Fitting a nanobody to the helical face of a Dabb family protein

How does a binder get a grip on a surface that is partly oily and partly charged? That was the problem posed by our target, a Dabb family protein from Alphaproteobacteria. The site was mostly helical, with small alanines and larger hydrophobic side chains lying among acidic ones. Nonpolar groups gain from being covered, while charged groups are costly to bury without a partner.

The target sequence was: MSFRHITLVRFKPELTEAERLAYATAVIALHRDKGREVAAAPNVGSGPNHYDFAATVDFPDEAAFRAYIASPEHKAYVENFGKPMVDQLAVIQQII

The starting nanobody, 112 residues long, was: EVQLVESGGGLVQAGGSLRLSCVASGITSANYAYAWYRQPPGNERDWVATIFLGNTFYADSVKGRFTVSRDNAKNTLYLQMNSLEPEDTATYYCWDYKHRIWGQGTLVTVSS

Predicted starting complex, target first:
């Protein structure tokens, strides 16, 4: 069983495509460095309720997810990428 | 007050190498993410490379030729540029992701 964390992101409107790529790159690297399964990509759909980007990360269990949330790496990610770049955020967690 | 100061730009022949430096002052941390961008004449700024928590990332156009690194003791970010091409001609800027500030830029001209 895996503990799946899914994040939907709407970027601040002033972000360029290069800045959006940097965000995606940081998310992927942050989790791959720890050996986690990560899938992250921009939205390619259209419609009134679409977000700009989604990331899915699988943790071995809830304890591993909570350790990540409390980690210095997560705090650094929030301070350098999250707060400066994200306008709206939606999250869910699933047991798979 | 956070400031970034780039240096090391100049004129270089195609195929040559150059190392750029960016000194960060004010509030700094090993945990802060930094990037190099470049602005070719008459064009928008393009992302070149990012360094974050020991990880480095590169635009496809520079991958294999450029290397970003940092010396935390000196609060200095480096860009080693090898196998330079005329298309690499640009003003190079460093960028602080947390504070969203630019340096003043340093000009690199690659001649044929």
């Amino acid at each position: 069983m895996s503990f799946r964390h899914i994040t939907l992101v709407r970027f601040k409107p002033e972000l360029t495509e290069a800045e959006r790529l940097a965000y995606a790159t940081a998310v992927i690297a942050l989790h791959r460095d720890k050996g986690r399964e990560v899938a992250a990509a921009p939205n390619v759909g259209s419609g009134p309720n679409h977000y700009d980007f989604a990331a899915t990360v699988d943790f071995p269990d809830e304890a591993a997810f909570r350790a990540y949330i409390a980690s210095p790496e997560h705090k650094a990610y929030v301070e350098n990428f999250g707060k400066p770049m994200v306008d709206q955020l939606a999250v869910i967690q699933q047991i798979i | 007050e956070v400031q970034l100061v780039e240096s090391g730009g100049g004129l270089v022949q195609a195929g040559g190498s150059l190392r750029l430096s960016c000194v960060a002052s004010g509030i700094t941390s090993a945990n802060y993410a930094y990037a190099w961008y470049r602005q070719p004449p008459g064009n928008e700024r393009d992302w070149v490379a990012t360094i974050f928590l020991g990880n480095t990332f590169y635009a496809d156009s520079v991958k294999g030729r450029f290397t970003v690194s940092r010396d935390n003791a000196k609060n200095t970010l480096y860009l080693q540029m090898n196998s330079l091409e005329p298309e690499d001609t640009a003003t190079y800027y460093c960028w602080d992701y947390k504070h969203r500030i630019w340096g003043q830029g340093t000009l690199v001209t690659v001649s044929s």

Residues are numbered sequentially along each chain, without an antibody numbering scheme. Every structure and binding effect here was a model prediction, and experiments might tell a different story.

At the outset, the binder's CDR1 made backbone hydrogen bonds to target N80 through N31 and A33. CDR2 laid F52, L53 and F57 against the helices, and framework W47 touched target L21. In CDR3, Y97 met a largely nonpolar patch, while K98 and R100 formed salt bridges with target E79 and E19. Each new design was built on the best so far and compared with it. We will call that one the reference.

We began in CDR1 with N31T, which was expected to help. Threonine kept the backbone hydrogen bond to target N80, so the contacts offered no clear explanation. Its branched side chain may simply have suited the loop's shape. This design became the reference.

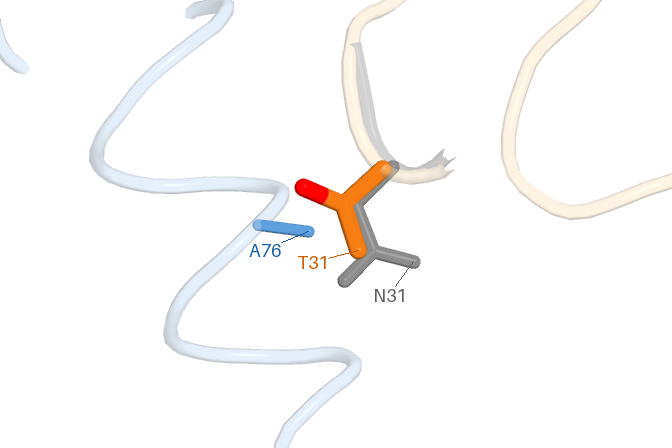
N31T beside target A76, with the old side chain in gray, the new one in orange and the target in blue, as in all the close-ups. Throughout, dashed lines are the polar contacts of just the one model drawn; the text follows the consensus of the predictions, so the two can differ.

With Y97L in CDR3, the binder was much less likely to bind, by the model. Tyrosine had rested against target A22, N80, F81 and M85, whereas the leucine design had no reliable docked position. Hydrophobic character alone was apparently not enough here.

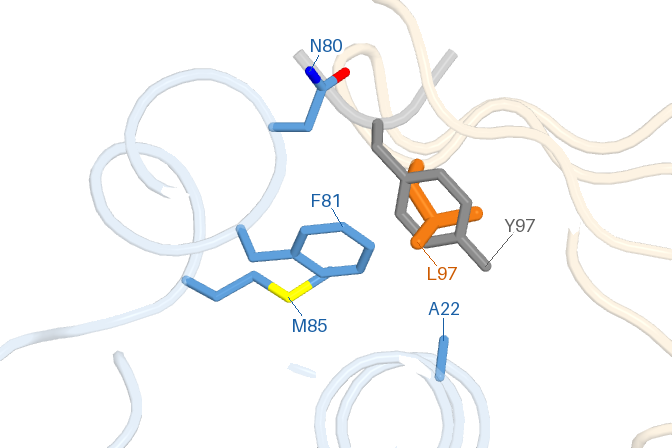
Y97L with target A22, N80, F81 and M85.

R100W, in the same loop, was strongly disfavored by the calculation. Arginine had paired with target E19 and leaned on P84. Tryptophan offered a broad ring but no positive charge, and the model could no longer place the binder with confidence. Losing the charge pair was a plausible cause.

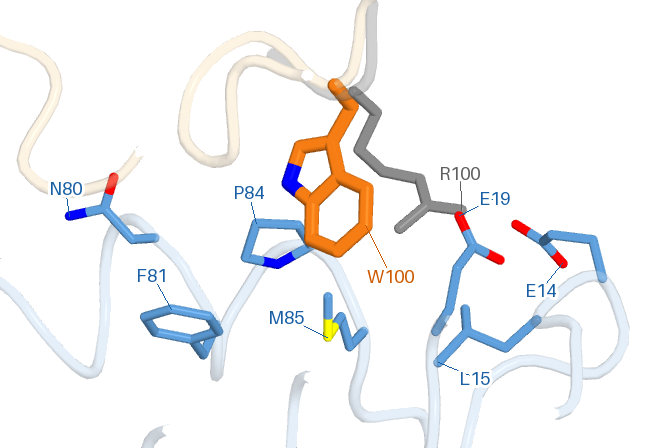
R100W, laid onto the reference's pose, near target E19, P84 and their neighbors.

Moving to Y97R, we had a design predicted to bind far more weakly. Again, no dependable pose emerged. A flexible, charged side chain was probably a poor substitute for a ring beside target A22, F81 and M85.

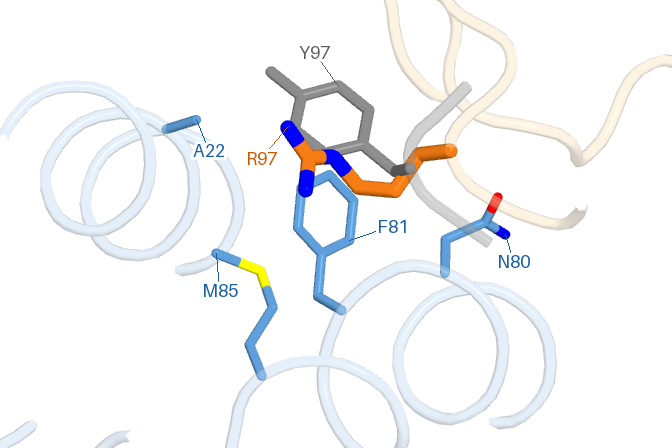
Y97R with target A22, N80, F81 and M85.

Next came Y32F in CDR1 together with F52L in CDR2, a pair expected to hurt badly. Binder Y32 had only grazed target N80, while F52 had sat against target A76, Y77 and F81. The new complex was too uncertain to read. Removing the ring at 52 was the more obvious suspect, but the two replacements could not be separated.

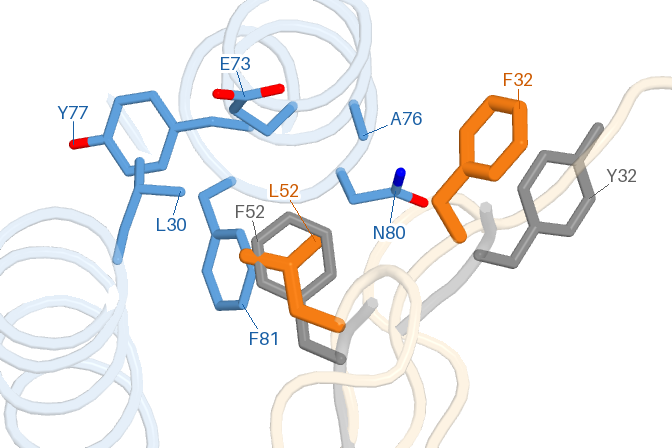
Y32F and F52L, with target residues including A76, Y77, N80 and F81.

N55H, in CDR2, was predicted to bind much more tightly. Asparagine had touched only target D33, and histidine reached both D33 and A29. Its flat, polar ring plausibly suited a spot where a methyl group neighbors a carboxylate. Elsewhere, binder T31, F52 and K98 gained packing against target A76, A26 and E79, respectively, although binder W47 lost a contact with target T25. N55H joined N31T in the reference.

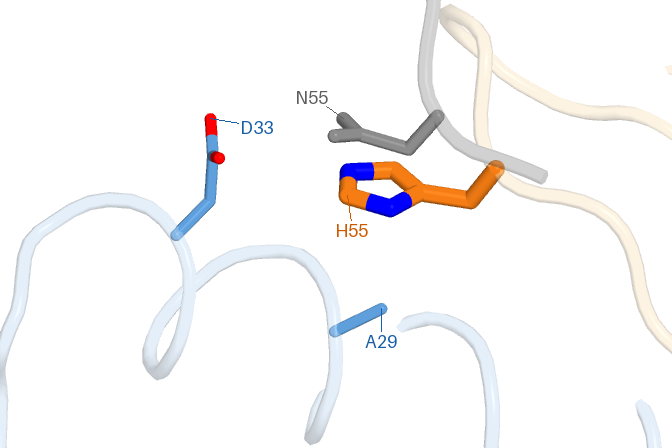
N55H with target A29 and D33.

The calculation heavily disfavored Y34R, in CDR1. Neither side chain made a steady contact with the target, so the interface did not explain the result. The tyrosine may have supported the binder's own structure.

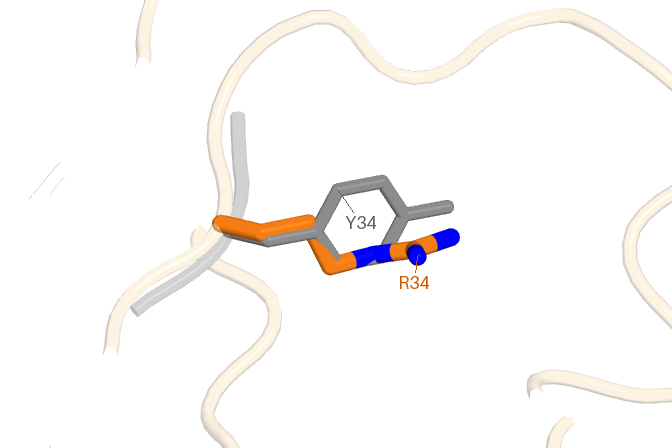
Y34R, with no target residue close enough to be drawn.

Adding a hydroxyl to CDR2 through F52Y was expected to hurt considerably. Phenylalanine had packed against target A26, A76, Y77 and F81. Tyrosine hydrogen-bonded to the backbone of target E73 and Y77, but kept only the packing on A76 and F81. Binder T31, W47 and H55 each lost a contact too. The new hydrogen bonds apparently did not repay the disturbed fit.

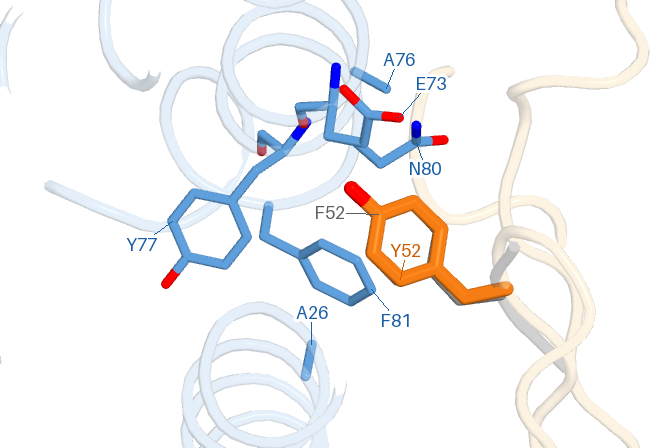
F52Y with target A26, E73, A76, Y77, N80 and F81.

Combining Y32E with H55N made binding much less likely, by the model. Glutamate at 32 only brushed target N80, as tyrosine had. The restored asparagine at 55 touched target A29 and hydrogen-bonded to D33, which looked reasonable enough. Giving up histidine probably cost something, considering its earlier effect, but the glutamate could also have contributed.

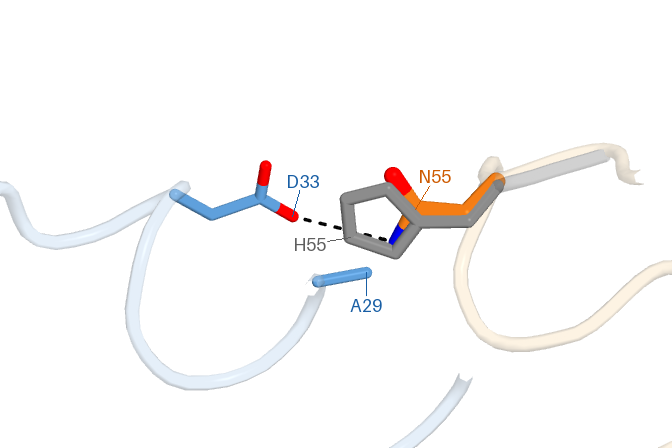
H55N with target A29 and D33.

Back in CDR3, Y97M was predicted to bind far more weakly. Methionine held on to target F81 but lost A22, N80 and M85. Binder F52 picked up target N80, while the packing gained alongside N55H at binder T31, F52 and K98 disappeared. A slender chain seemed unable to span the patch that tyrosine had covered.

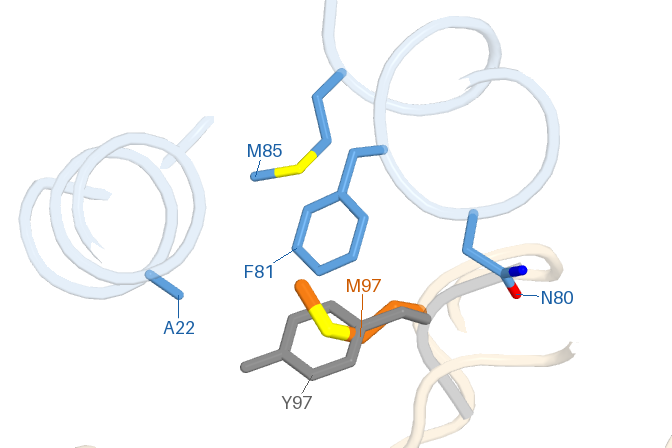
Y97M with target A22, N80, F81 and M85.

L53I, a swap between isomers in CDR2, was disfavored by the calculation. Both side chains touched target E73 and A76, but the surroundings changed. Binder T31, F52 and H55 lost target A76, A26 and A29, respectively, while framework Y37 gained target A18 and E19, and framework W47 gained A22. Branching closer to the backbone may have tilted the binder toward its framework.

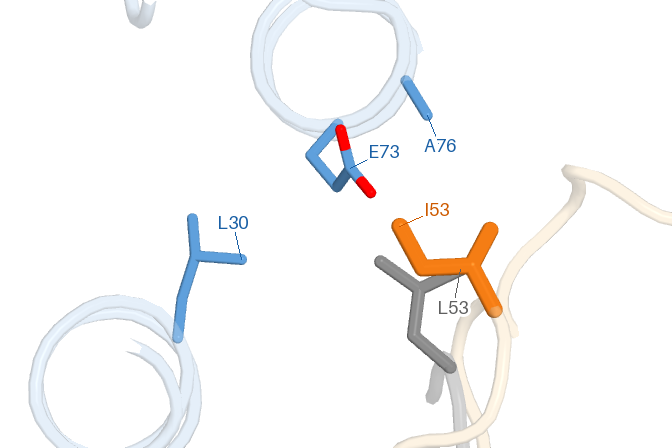
L53I with target L30, E73 and A76.

The CDR2 pair H55F and F57E was expected to do substantial harm. Phenylalanine at 55 traded target A29 for L30 and stayed beside D33, now with no polar group to offer it. Glutamate at 57 lay on target T25 and A29, as the old ring had, but with no hydrogen bond. Framework contacts again grew while binder T31, F52 and K98 lost packing. Either replacement, or both, could have been responsible.

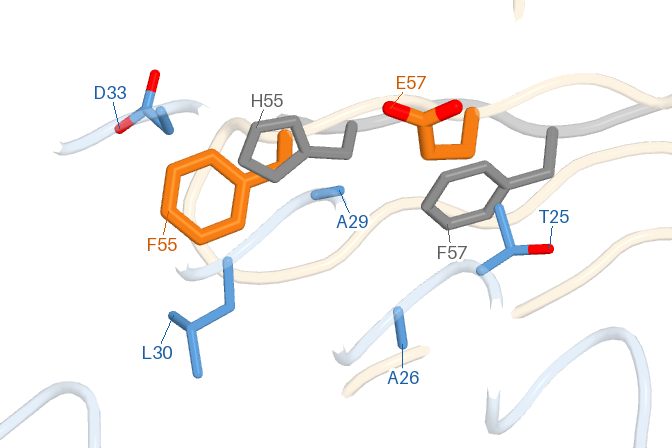
H55F and F57E with target T25, A26, A29, L30 and D33.

With R100K, the model made binding far less likely. Lysine kept the positive charge and the contact with target P84, yet the salt bridge to target E19 vanished. A new contact between binder F57 and target A26 did not compensate. Arginine's longer reach and broad guanidinium group probably mattered as well as its charge.

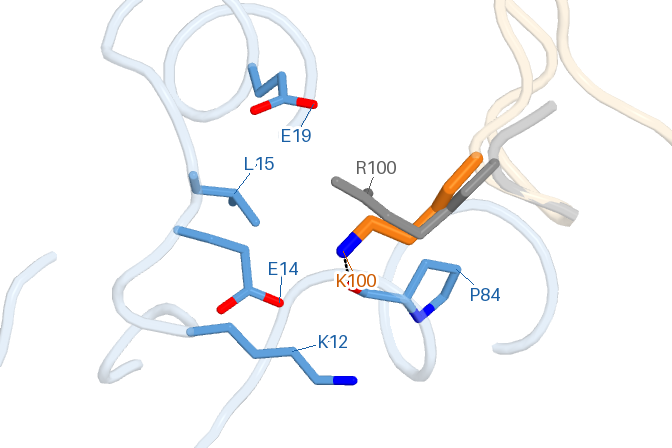
R100K near target E19, P84 and their neighbors.

R100T was likewise predicted to bind much more weakly. The short, neutral threonine made no bridge to target E19 and scarcely reached P84. This supported the idea that the position needed to span the distance to the glutamate.

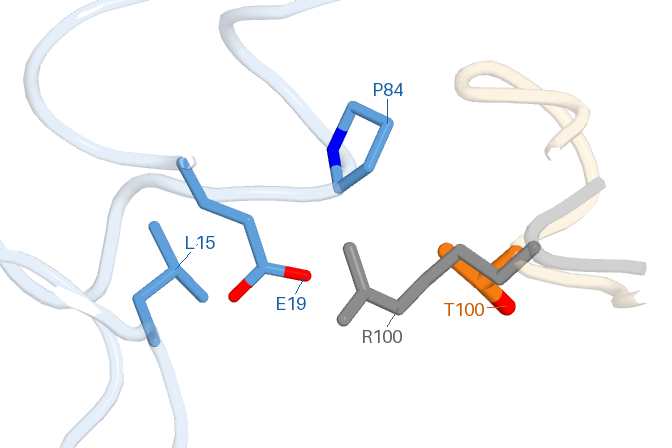
R100T with target L15, E19 and P84.

Removing a hydroxyl with Y97F was strongly disfavored. Phenylalanine retained the contacts with target A22, N80, F81 and M85, and the only loss was between binder F52 and target A26. That hardly explained so large an effect. The hydroxyl seemed to matter, although no hydrogen bond from it to the target was identified.

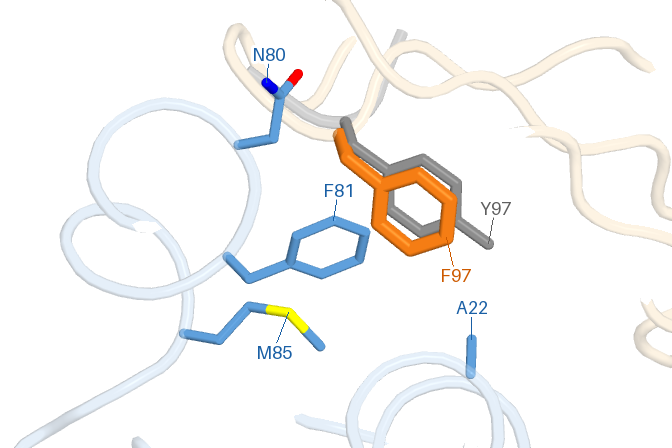
Y97F with target A22, N80, F81 and M85.

Introducing two aspartates, Y32D and F57D, was expected to help. Position 32 still made only glancing contact with target N80. At 57, aspartate gave up the ring's contact with target A29 but stayed against T25 and gained a hydrogen bond to it. A short carboxylate is a natural partner for a threonine hydroxyl, though neither replacement was tested alone. Both were carried into the reference.

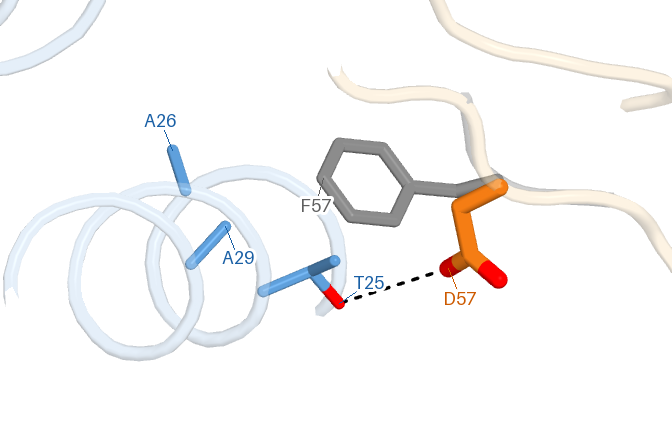
F57D with target T25, A26 and A29.

F52L combined with Y97I was predicted to bind more weakly. Leucine at 52 kept target A76 and Y77 and gained L30, but lost A26 and F81. Isoleucine at 97 retained only target A22 and F81. Among other shifts, the hydrogen bond to target T25 passed from binder D57 to binder T50. The smaller side chains seemed to cover the site less well, though their separate effects were unknown, as was the reason this pair held a pose when the earlier F52L design had not.

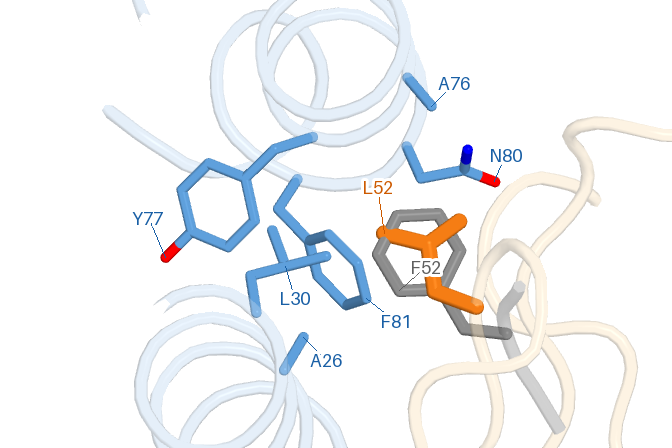
F52L with target A26, L30, A76, Y77, N80 and F81.

The best design overall therefore carried N31T, Y32D, N55H and F57D. It was predicted to bind much more tightly than the starting nanobody, and its interface was modelled with confidence.

Its sequence was: EVQLVESGGGLVQAGGSLRLSCVASGITSATDAYAWYRQPPGNERDWVATIFLGHTDYADSVKGRFTVSRDNAKNTLYLQMNSLEPEDTATYYCWDYKHRIWGQGTLVTVSS

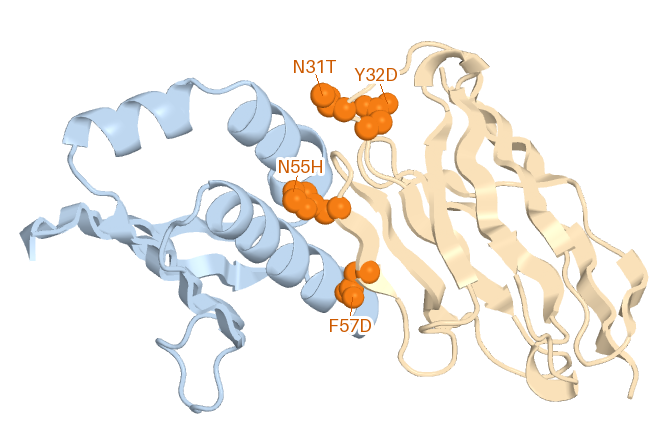
The final complex, with the target in pale blue, the binder in pale orange and the side chains that differ from the start as orange spheres.

So what did this target want from a binder? The predictions favored two aromatic anchors around target F81: phenylalanine at binder position 52, also covering target A26, A76 and Y77, and tyrosine at 97, also covering target A22, N80 and M85. They favored arginine at 100 to reach target E19. The bridge from binder K98 to target E79 and the backbone hydrogen bond from binder A33 to target N80 persisted, though neither residue was varied.

Around that core, the predictions favored threonine at binder position 31, leucine at 53, and histidine at 55 beside target A29 and D33. They also favored aspartate at 57 facing target T25, at least in company with aspartate at 32. They argued against aliphatic or charged substitutes at 97, a hydroxyl added at 52 or removed at 97, and arginine in place of binder Y34. Above all, they cautioned against assuming that a similar side chain would do, since even lysine for arginine or isoleucine for leucine weakened the predicted binding.